# Substitutions in an antibody Fv directed at MlaB

The target was MlaB from Aureimonas, a component of an ABC-type transporter. The site on it ran along a strand near the N terminus, through the following loop and onto a helix, and took in parts of the neighbouring strands. The binder was an antibody Fv.

Target sequence: MTSPAAHLVLDGSYDLSGLVVLREDLMRAAGETVDGVLHLDMGGVGAADVGFVQLLLSLDVSLAASGRRLTATASEAVRALFERCGAPLPAVS

Starting design: VH: QVQLQQSGPELVKPGVSVKISCKASGYTFSNRKIYWVKQRPGQGLEWIGWIDLRSGGTKYNEKFKGKATLTADTSSSTASMQLSSLTSEDSAVYFCARRGATDLEYWGQGTSVTVSS VL: DIVLTQSPASLAVSLGQRATISCRASESLLSGDINYLNWYQQKPGQPPKLLIYRASFLASGIPARFSGSGSRTDFTLTINPVEADDVATYYCQQSKDNSMTFGSGTKLEIK

All structures and binding effects here were computed, so each is a prediction and none is a measurement. Numbering runs sequentially along each chain and follows no antibody scheme. Binder residues carry VH or VL, and residues without a chain label belong to the target. Each step was compared with the parent, the best design up to that point.

## Step 1: VH S30A and VL D33N

VH Ser30, in CDR-H1, lay against Val21 and Leu22 and hydrogen-bonded to Asp25 through both backbone and side chain. VL Asp33 only grazed Ser93. Under VH S30A and VL D33N, the predicted affinity moved downward, and the parent was kept.

VH Ala30 retained the packing and the backbone bond but had no hydroxyl to offer Asp25. That loss was the likelier cause, although VH Tyr27 gained a bond to Asp25 and VL Asn33 settled against Ser93.

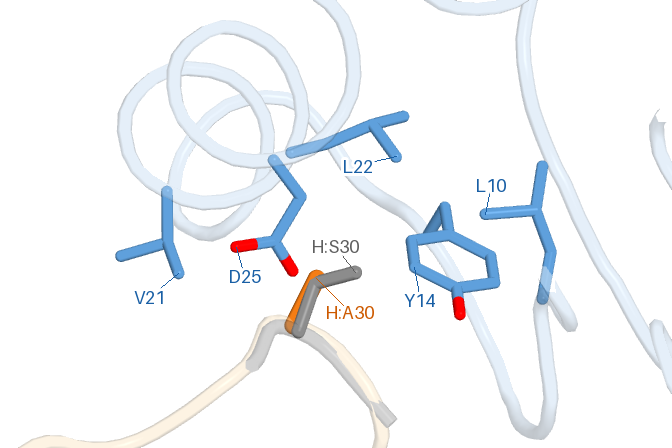
VH S30A near Leu10, Tyr14, Val21, Leu22 and Asp25, with the old side chain in gray, the new one in orange and target residues in blue. Only one of the repeated predictions is pictured each time, with dashes for its possible hydrogen bonds; only those that persist from model to model count as bonds in the text.

## Step 2: VH R54N and VH R99M

VH Arg54 hydrogen-bonded to Ser17. VH Arg99, in CDR-H3, packed against Val9 and Asp11 and formed salt bridges with Asp11 and Asp41. With VH R54N and R99M applied, modelled binding was reduced, and both were dropped.

VH Asn54 hardly reached the target, and VH Met99 kept only the packing on Asp11. VL Tyr36 switched its hydrogen bond from Thr73 to Asp41. Removing positive charge from an acidic site probably hurt, though the two substitutions could not be weighed separately.

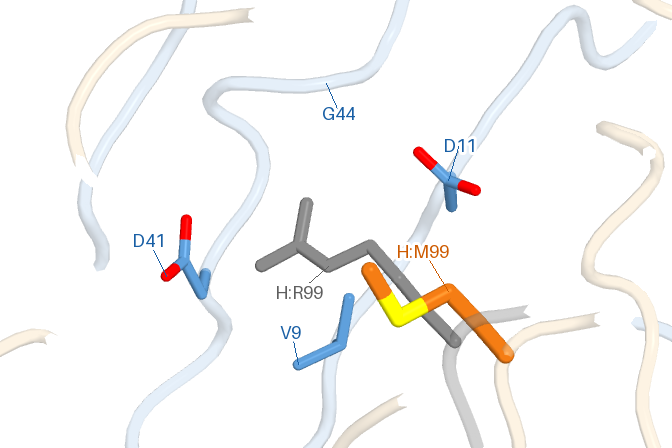
VH R99M with Val9, Asp11, Asp41 and Gly44.

## Step 3: VL Y36W and VL N98L

VL Tyr36 hydrogen-bonded to Thr73, while VL Asn98 brushed Gly43 and Gly44. As for VL Y36W and N98L, the binder ended up binding far worse in the prediction, and the parent stayed.

The variant could not be placed reliably on the target. Tryptophan is bulkier than tyrosine and lacks its hydroxyl, which may have mattered, but the leucine could also have contributed.

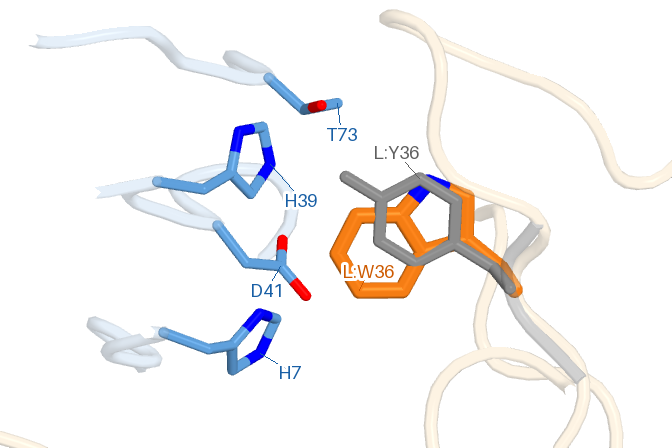
VL Y36W, superimposed on the parent's pose, with His7, His39, Asp41 and Thr73.

## Step 4: VH R32T and VL I34E

VH Arg32 paired its backbone with that of Asp11, bonded to the backbones of Ser13 and Gly18, and leaned on Tyr14. VL Ile34 rested against His39. VH R32T with VL I34E was expected to improve binding, and this variant became the parent.

VH Thr32 preserved the bonds to Asp11 and Ser13 with a much smaller side chain, and VL Glu34 hydrogen-bonded to His7. VL Arg54 traded its bond to His7 for a salt bridge with Asp41, VL Phe57 came against His7, and VH Arg54 moved from Ser17 to the Ser13 backbone. An easier fit at the loop and better polar pairing around His7 were both plausible explanations.

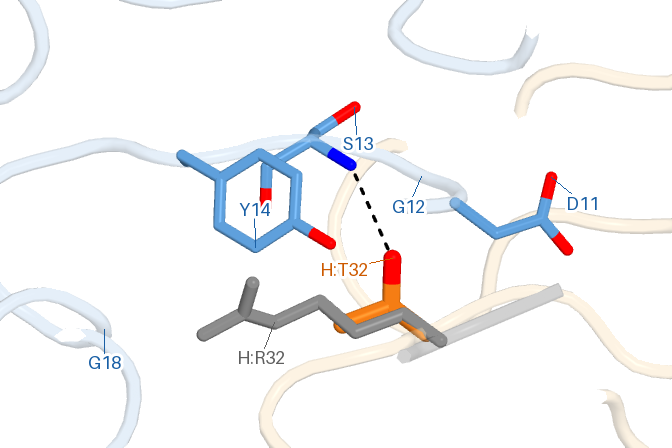
VH R32T with Asp11, Gly12, Ser13, Tyr14 and Gly18.

## Step 5: VH Y35F and VL F57Y

VH Tyr35 packed against Asp11 and hydrogen-bonded to it, and VL Phe57 lay against His7. It seemed from the model that the VH Y35F, VL F57Y variant bound much less strongly than the parent, so it was discarded.

VL Tyr57 still packed against His7, whereas VH Phe35 made no lasting contact. Suspicion therefore fell on the missing VH hydroxyl, a good donor for a carboxylate.

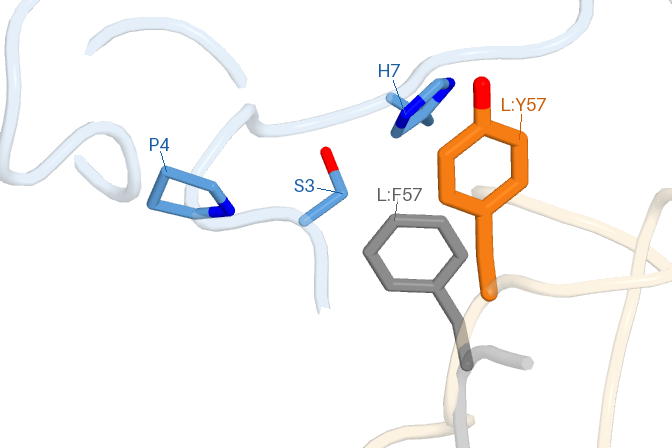
VL F57Y with Ser3, Pro4 and His7.

## Step 6: VL D33S

VL Asp33 sat at the rim, in marginal contact with Ser93. All told, the VL D33S variant was predicted to bind about as well as the parent, and it was not adopted.

VL Ser33 had no steady partner, suggesting that this position contributed little. That also pointed, indirectly, toward VH S30A as the costly change in step 1.

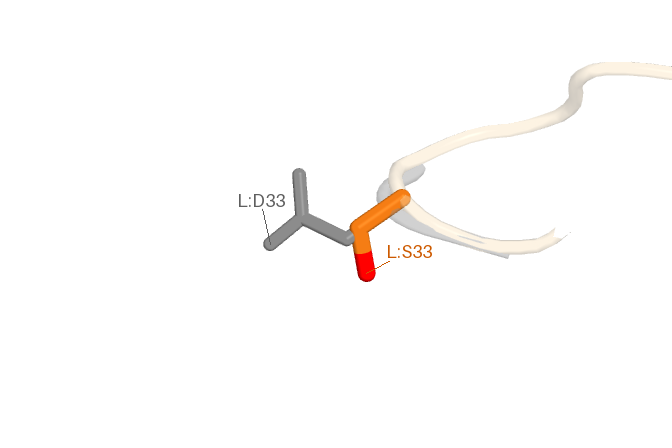
VL D33S, with no target residue near enough to be drawn.

## Step 7: VH Y35L

This substitution altered VH Tyr35 alone, with its hydrogen bond and packing against Asp11. Under VH Y35L, the computed affinity fell sharply, and the parent was retained.

No dependable binding pose emerged. Leucine, like the phenylalanine of step 5, cannot donate a side-chain hydrogen bond, so both results fitted a need for a hydroxyl held within reach of Asp11.

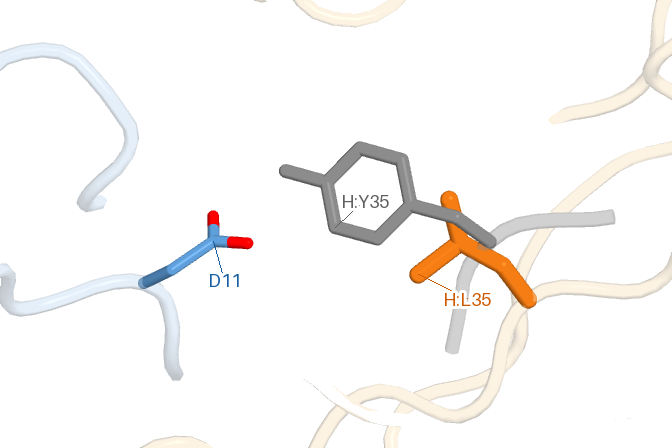
VH Y35L beside Asp11.

## Step 8: VH N31Y and VL G32K

VH Asn31 hydrogen-bonded to the backbones of Val9 and Asp11 and to Tyr14, and nestled against Leu10 and Asp11. VL Gly32 scarcely met Ser93. With VH N31Y and VL G32K applied, predicted binding was greatly reduced, and neither was kept.

The model found no convincing placement. A small amide can both donate and accept bonds in a tight space, and a tyrosine ring probably could not replace it, although the lysine was not tested alone.

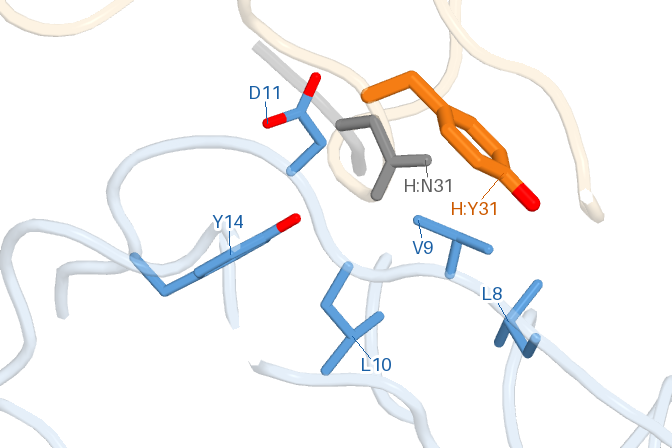
VH N31Y with Leu8, Val9, Leu10, Asp11 and Tyr14.

## Step 9: VH K33N

VH Lys33 packed against Asp11 and Gly12, formed a salt bridge with Asp11 and bonded to the Gly44 backbone. As for VH K33N, the binder ended up with better predicted binding and became the new parent.

VH Asn33 packed against Asp11 and made a neutral hydrogen bond to it. VL Glu34 gained packing on His39 and VL Tyr36 a bond to it, while VH Arg54 lost its packing on Ser13. Since VH Arg99 already supplied a positive charge to Asp11, a compact donor may have served better than another long cation.

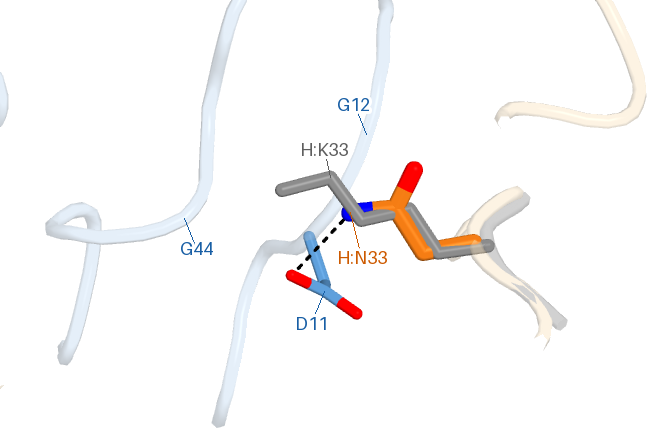
VH K33N with Asp11, Gly12 and Gly44.

## Step 10: VH T32R

VH Thr32 held the backbones of Asp11 and Ser13, and this substitution restored the starting arginine. VH T32R was expected to weaken binding severely, so the threonine stayed.

VH Arg32 now bonded to the Val9 backbone and formed a salt bridge with Asp11, and VH Asn33 added bonds to Asp11 and Gly12. However, VH Ser30 lost its packing on Tyr14 and Leu22 and its backbone bond to Asp25. The long side chain apparently shifted CDR-H1 away from the helix, which supported a role for the threonine in step 4.

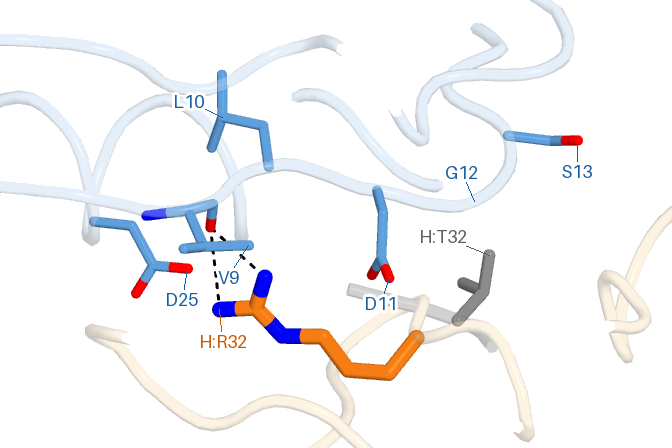
VH T32R with Val9, Leu10, Asp11, Gly12, Ser13 and Asp25.

## Step 11: VH S30L and VH D103E

VH Ser30 fitted against Tyr14, Val21 and Leu22 while bonding to Asp25, and VH Asp103 lightly touched Val9. The VH S30L, D103E variant seemed, in the model, to bind less strongly than the parent and was set aside.

VH Leu30 made a backbone bond to Tyr14 and merely packed against Asp25, while VH Glu103 came close to Asp41. Lost bonds to Asp25 and repulsion between carboxylates could each have outweighed a new bond from VH Asn33 to Gly44.

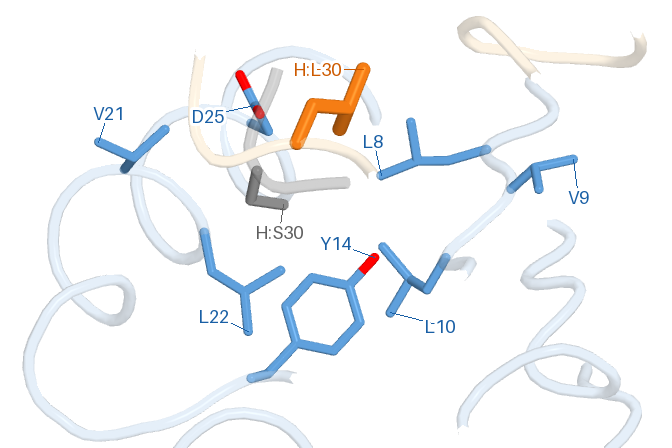
VH S30L with Leu8, Val9, Leu10, Tyr14, Val21, Leu22 and Asp25.

## Step 12: VH N33P and VL Y36P

VH Asn33 bonded to Asp11. VL Tyr36 bonded to His39 and Thr73 and packed against Asp41 and Thr73. All told, the VH N33P, VL Y36P variant was predicted to bind far more weakly, and the parent stood.

Its position on the target was left uncertain. Proline donates no hydrogen bonds and restricts the backbone, so either substitution might have disrupted its loop.

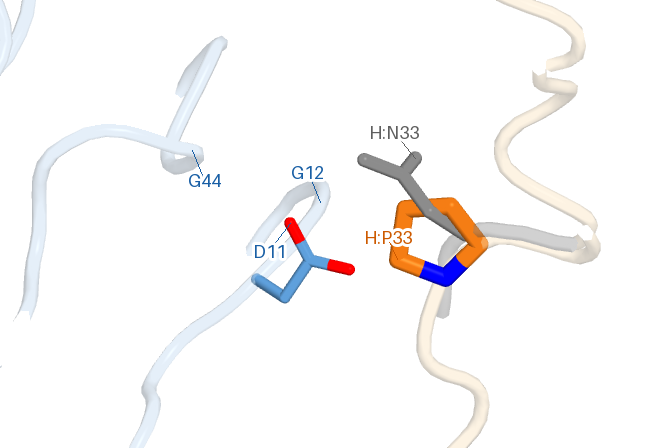
VH N33P, overlaid on the parent's pose, with Asp11, Gly12 and Gly44.

## Step 13: VH N33R and VH R54S

VH Asn33 engaged Asp11, while VH Arg54 bonded to the Ser13 backbone and formed a salt bridge with Asp15. Under VH N33R and R54S, the modelled affinity moved downward, and neither was carried forward.

VH Arg33 resembled the earlier lysine, forming a salt bridge with Asp11 and reaching Gly12 and Gly44. VH Ser54 all but lost Ser13 and Asp15. The decline could have reflected that loss, the return of a long cation at VH position 33, or both.

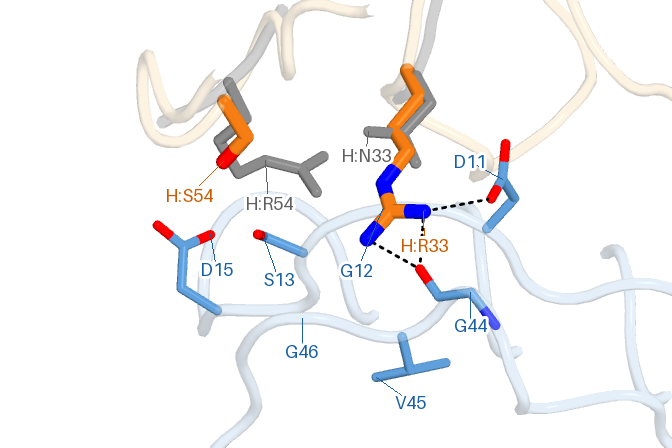
VH N33R and R54S with Asp11, Gly12, Ser13, Asp15, Gly44, Val45 and Gly46.

## Step 14: VL Y53K and VL N98E

VL Tyr53, a framework residue, packed against His7, and VL Asn98 skimmed Gly44. With VL Y53K and N98E applied, computed binding was much reduced, and the parent was unchanged.

VL Lys53 had no stable contact, and VL Glu98 remained peripheral. VH Thr102 met His7 and CDR-H1 gained backbone bonds to Asp11, but that aspartate lost its side-chain bond from VH Asn33 and its packing with VH Tyr35 and VH Arg99. Losing the ring or adding an acid may thus have unsettled the centre of the interface.

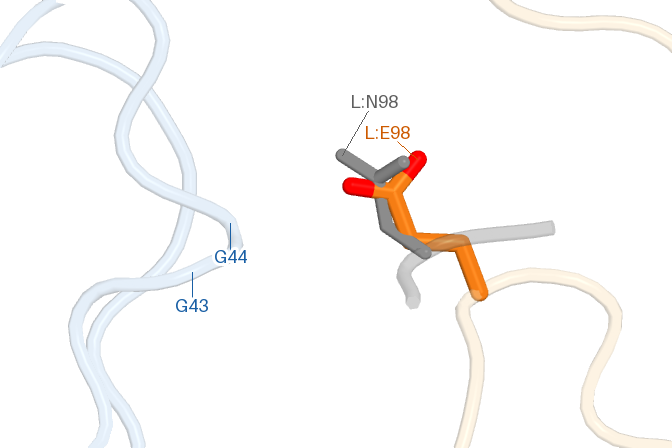
VL N98E with Gly43 and Gly44.

## Step 15: VH F29S and VL G32I

VH Phe29 made glancing contact with Val21, Asp25 and Arg28, as did VL Gly32 with His39, Ala72 and Thr73. As for VH F29S and VL G32I, predicted binding ended up about as before, and the parent was kept.

VH Ser29 remained marginal, VL Ile32 packed against His39 and Thr71, and VH Asn33 reached the Gly44 backbone. Either these rim contacts mattered little or the two effects cancelled.

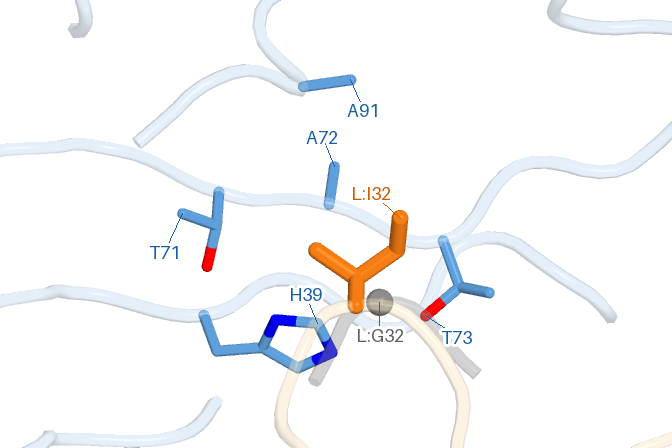
VL G32I with His39, Thr71, Ala72, Thr73 and Ala91.

## Step 16: VH N33D

VH Asn33 packed against Asp11 and hydrogen-bonded to it. VH N33D was expected to weaken binding drastically and was not retained.

No trustworthy pose was obtained. Aspartate has nearly the shape of asparagine but replaces a donor with a negative charge, so repulsion from Asp11 was the likely reason.

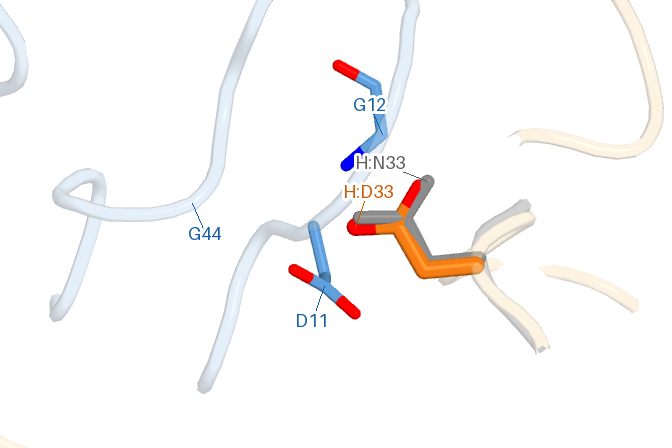
VH N33D, laid over the parent's pose, with Asp11, Gly12 and Gly44.

## The final design

The best design was the one from step 9, carrying VH R32T, VH K33N and VL I34E. It was predicted to bind far better than the start, and its interface was modelled with confidence.

Final sequence: VH: QVQLQQSGPELVKPGVSVKISCKASGYTFSNTNIYWVKQRPGQGLEWIGWIDLRSGGTKYNEKFKGKATLTADTSSSTASMQLSSLTSEDSAVYFCARRGATDLEYWGQGTSVTVSS VL: DIVLTQSPASLAVSLGQRATISCRASESLLSGDENYLNWYQQKPGQPPKLLIYRASFLASGIPARFSGSGSRTDFTLTINPVEADDVATYYCQQSKDNSMTFGSGTKLEIK

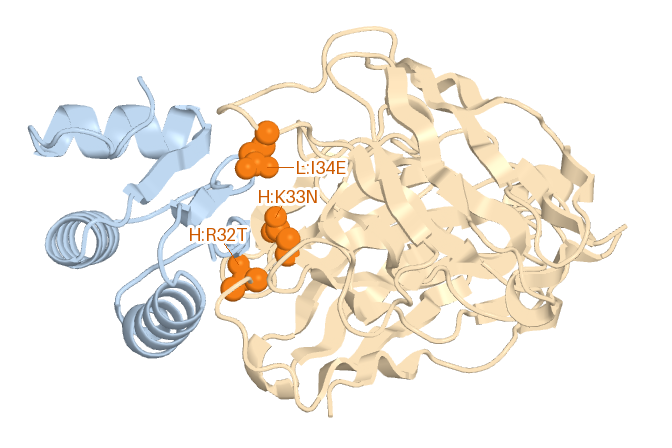
The final complex, with the target in pale blue, the binder in pale orange and side chains differing from the start as orange spheres.

## What this target wants from a binder

The predictions favored a set of hydrogen-bond donors around Asp11: small amides at VH Asn31 and VH Asn33, the hydroxyl of VH Tyr35, and VH Arg99 bridging to Asp41. Compact, polar VH Ser30 and VH Thr32 suited the helix and loop. VH Asp52 held Ser13 and VH Ala101 paired with the Val9 backbone, though neither was varied.

Toward the edges, the favored design placed VH Arg54 by Asp15 and VL Arg54 by Asp41. It met His7, His39 and Thr73 with VL Glu34 and the rings of VL Tyr36, VL Tyr53 and VL Phe57. Evidence for these positions, and for VH Ser30, VH Asn31 and VH Arg99, came only from paired substitutions or modelled contacts.

The clearest things to avoid, according to the predictions, were an acid at VH position 33, arginine at VH position 32 and a nonpolar replacement for VH Tyr35. Bulky residues or proline in CDR-H1 also looked risky. An extra salt bridge was no guarantee of better predicted binding, since short polar side chains that fitted the loop did better than long charged ones.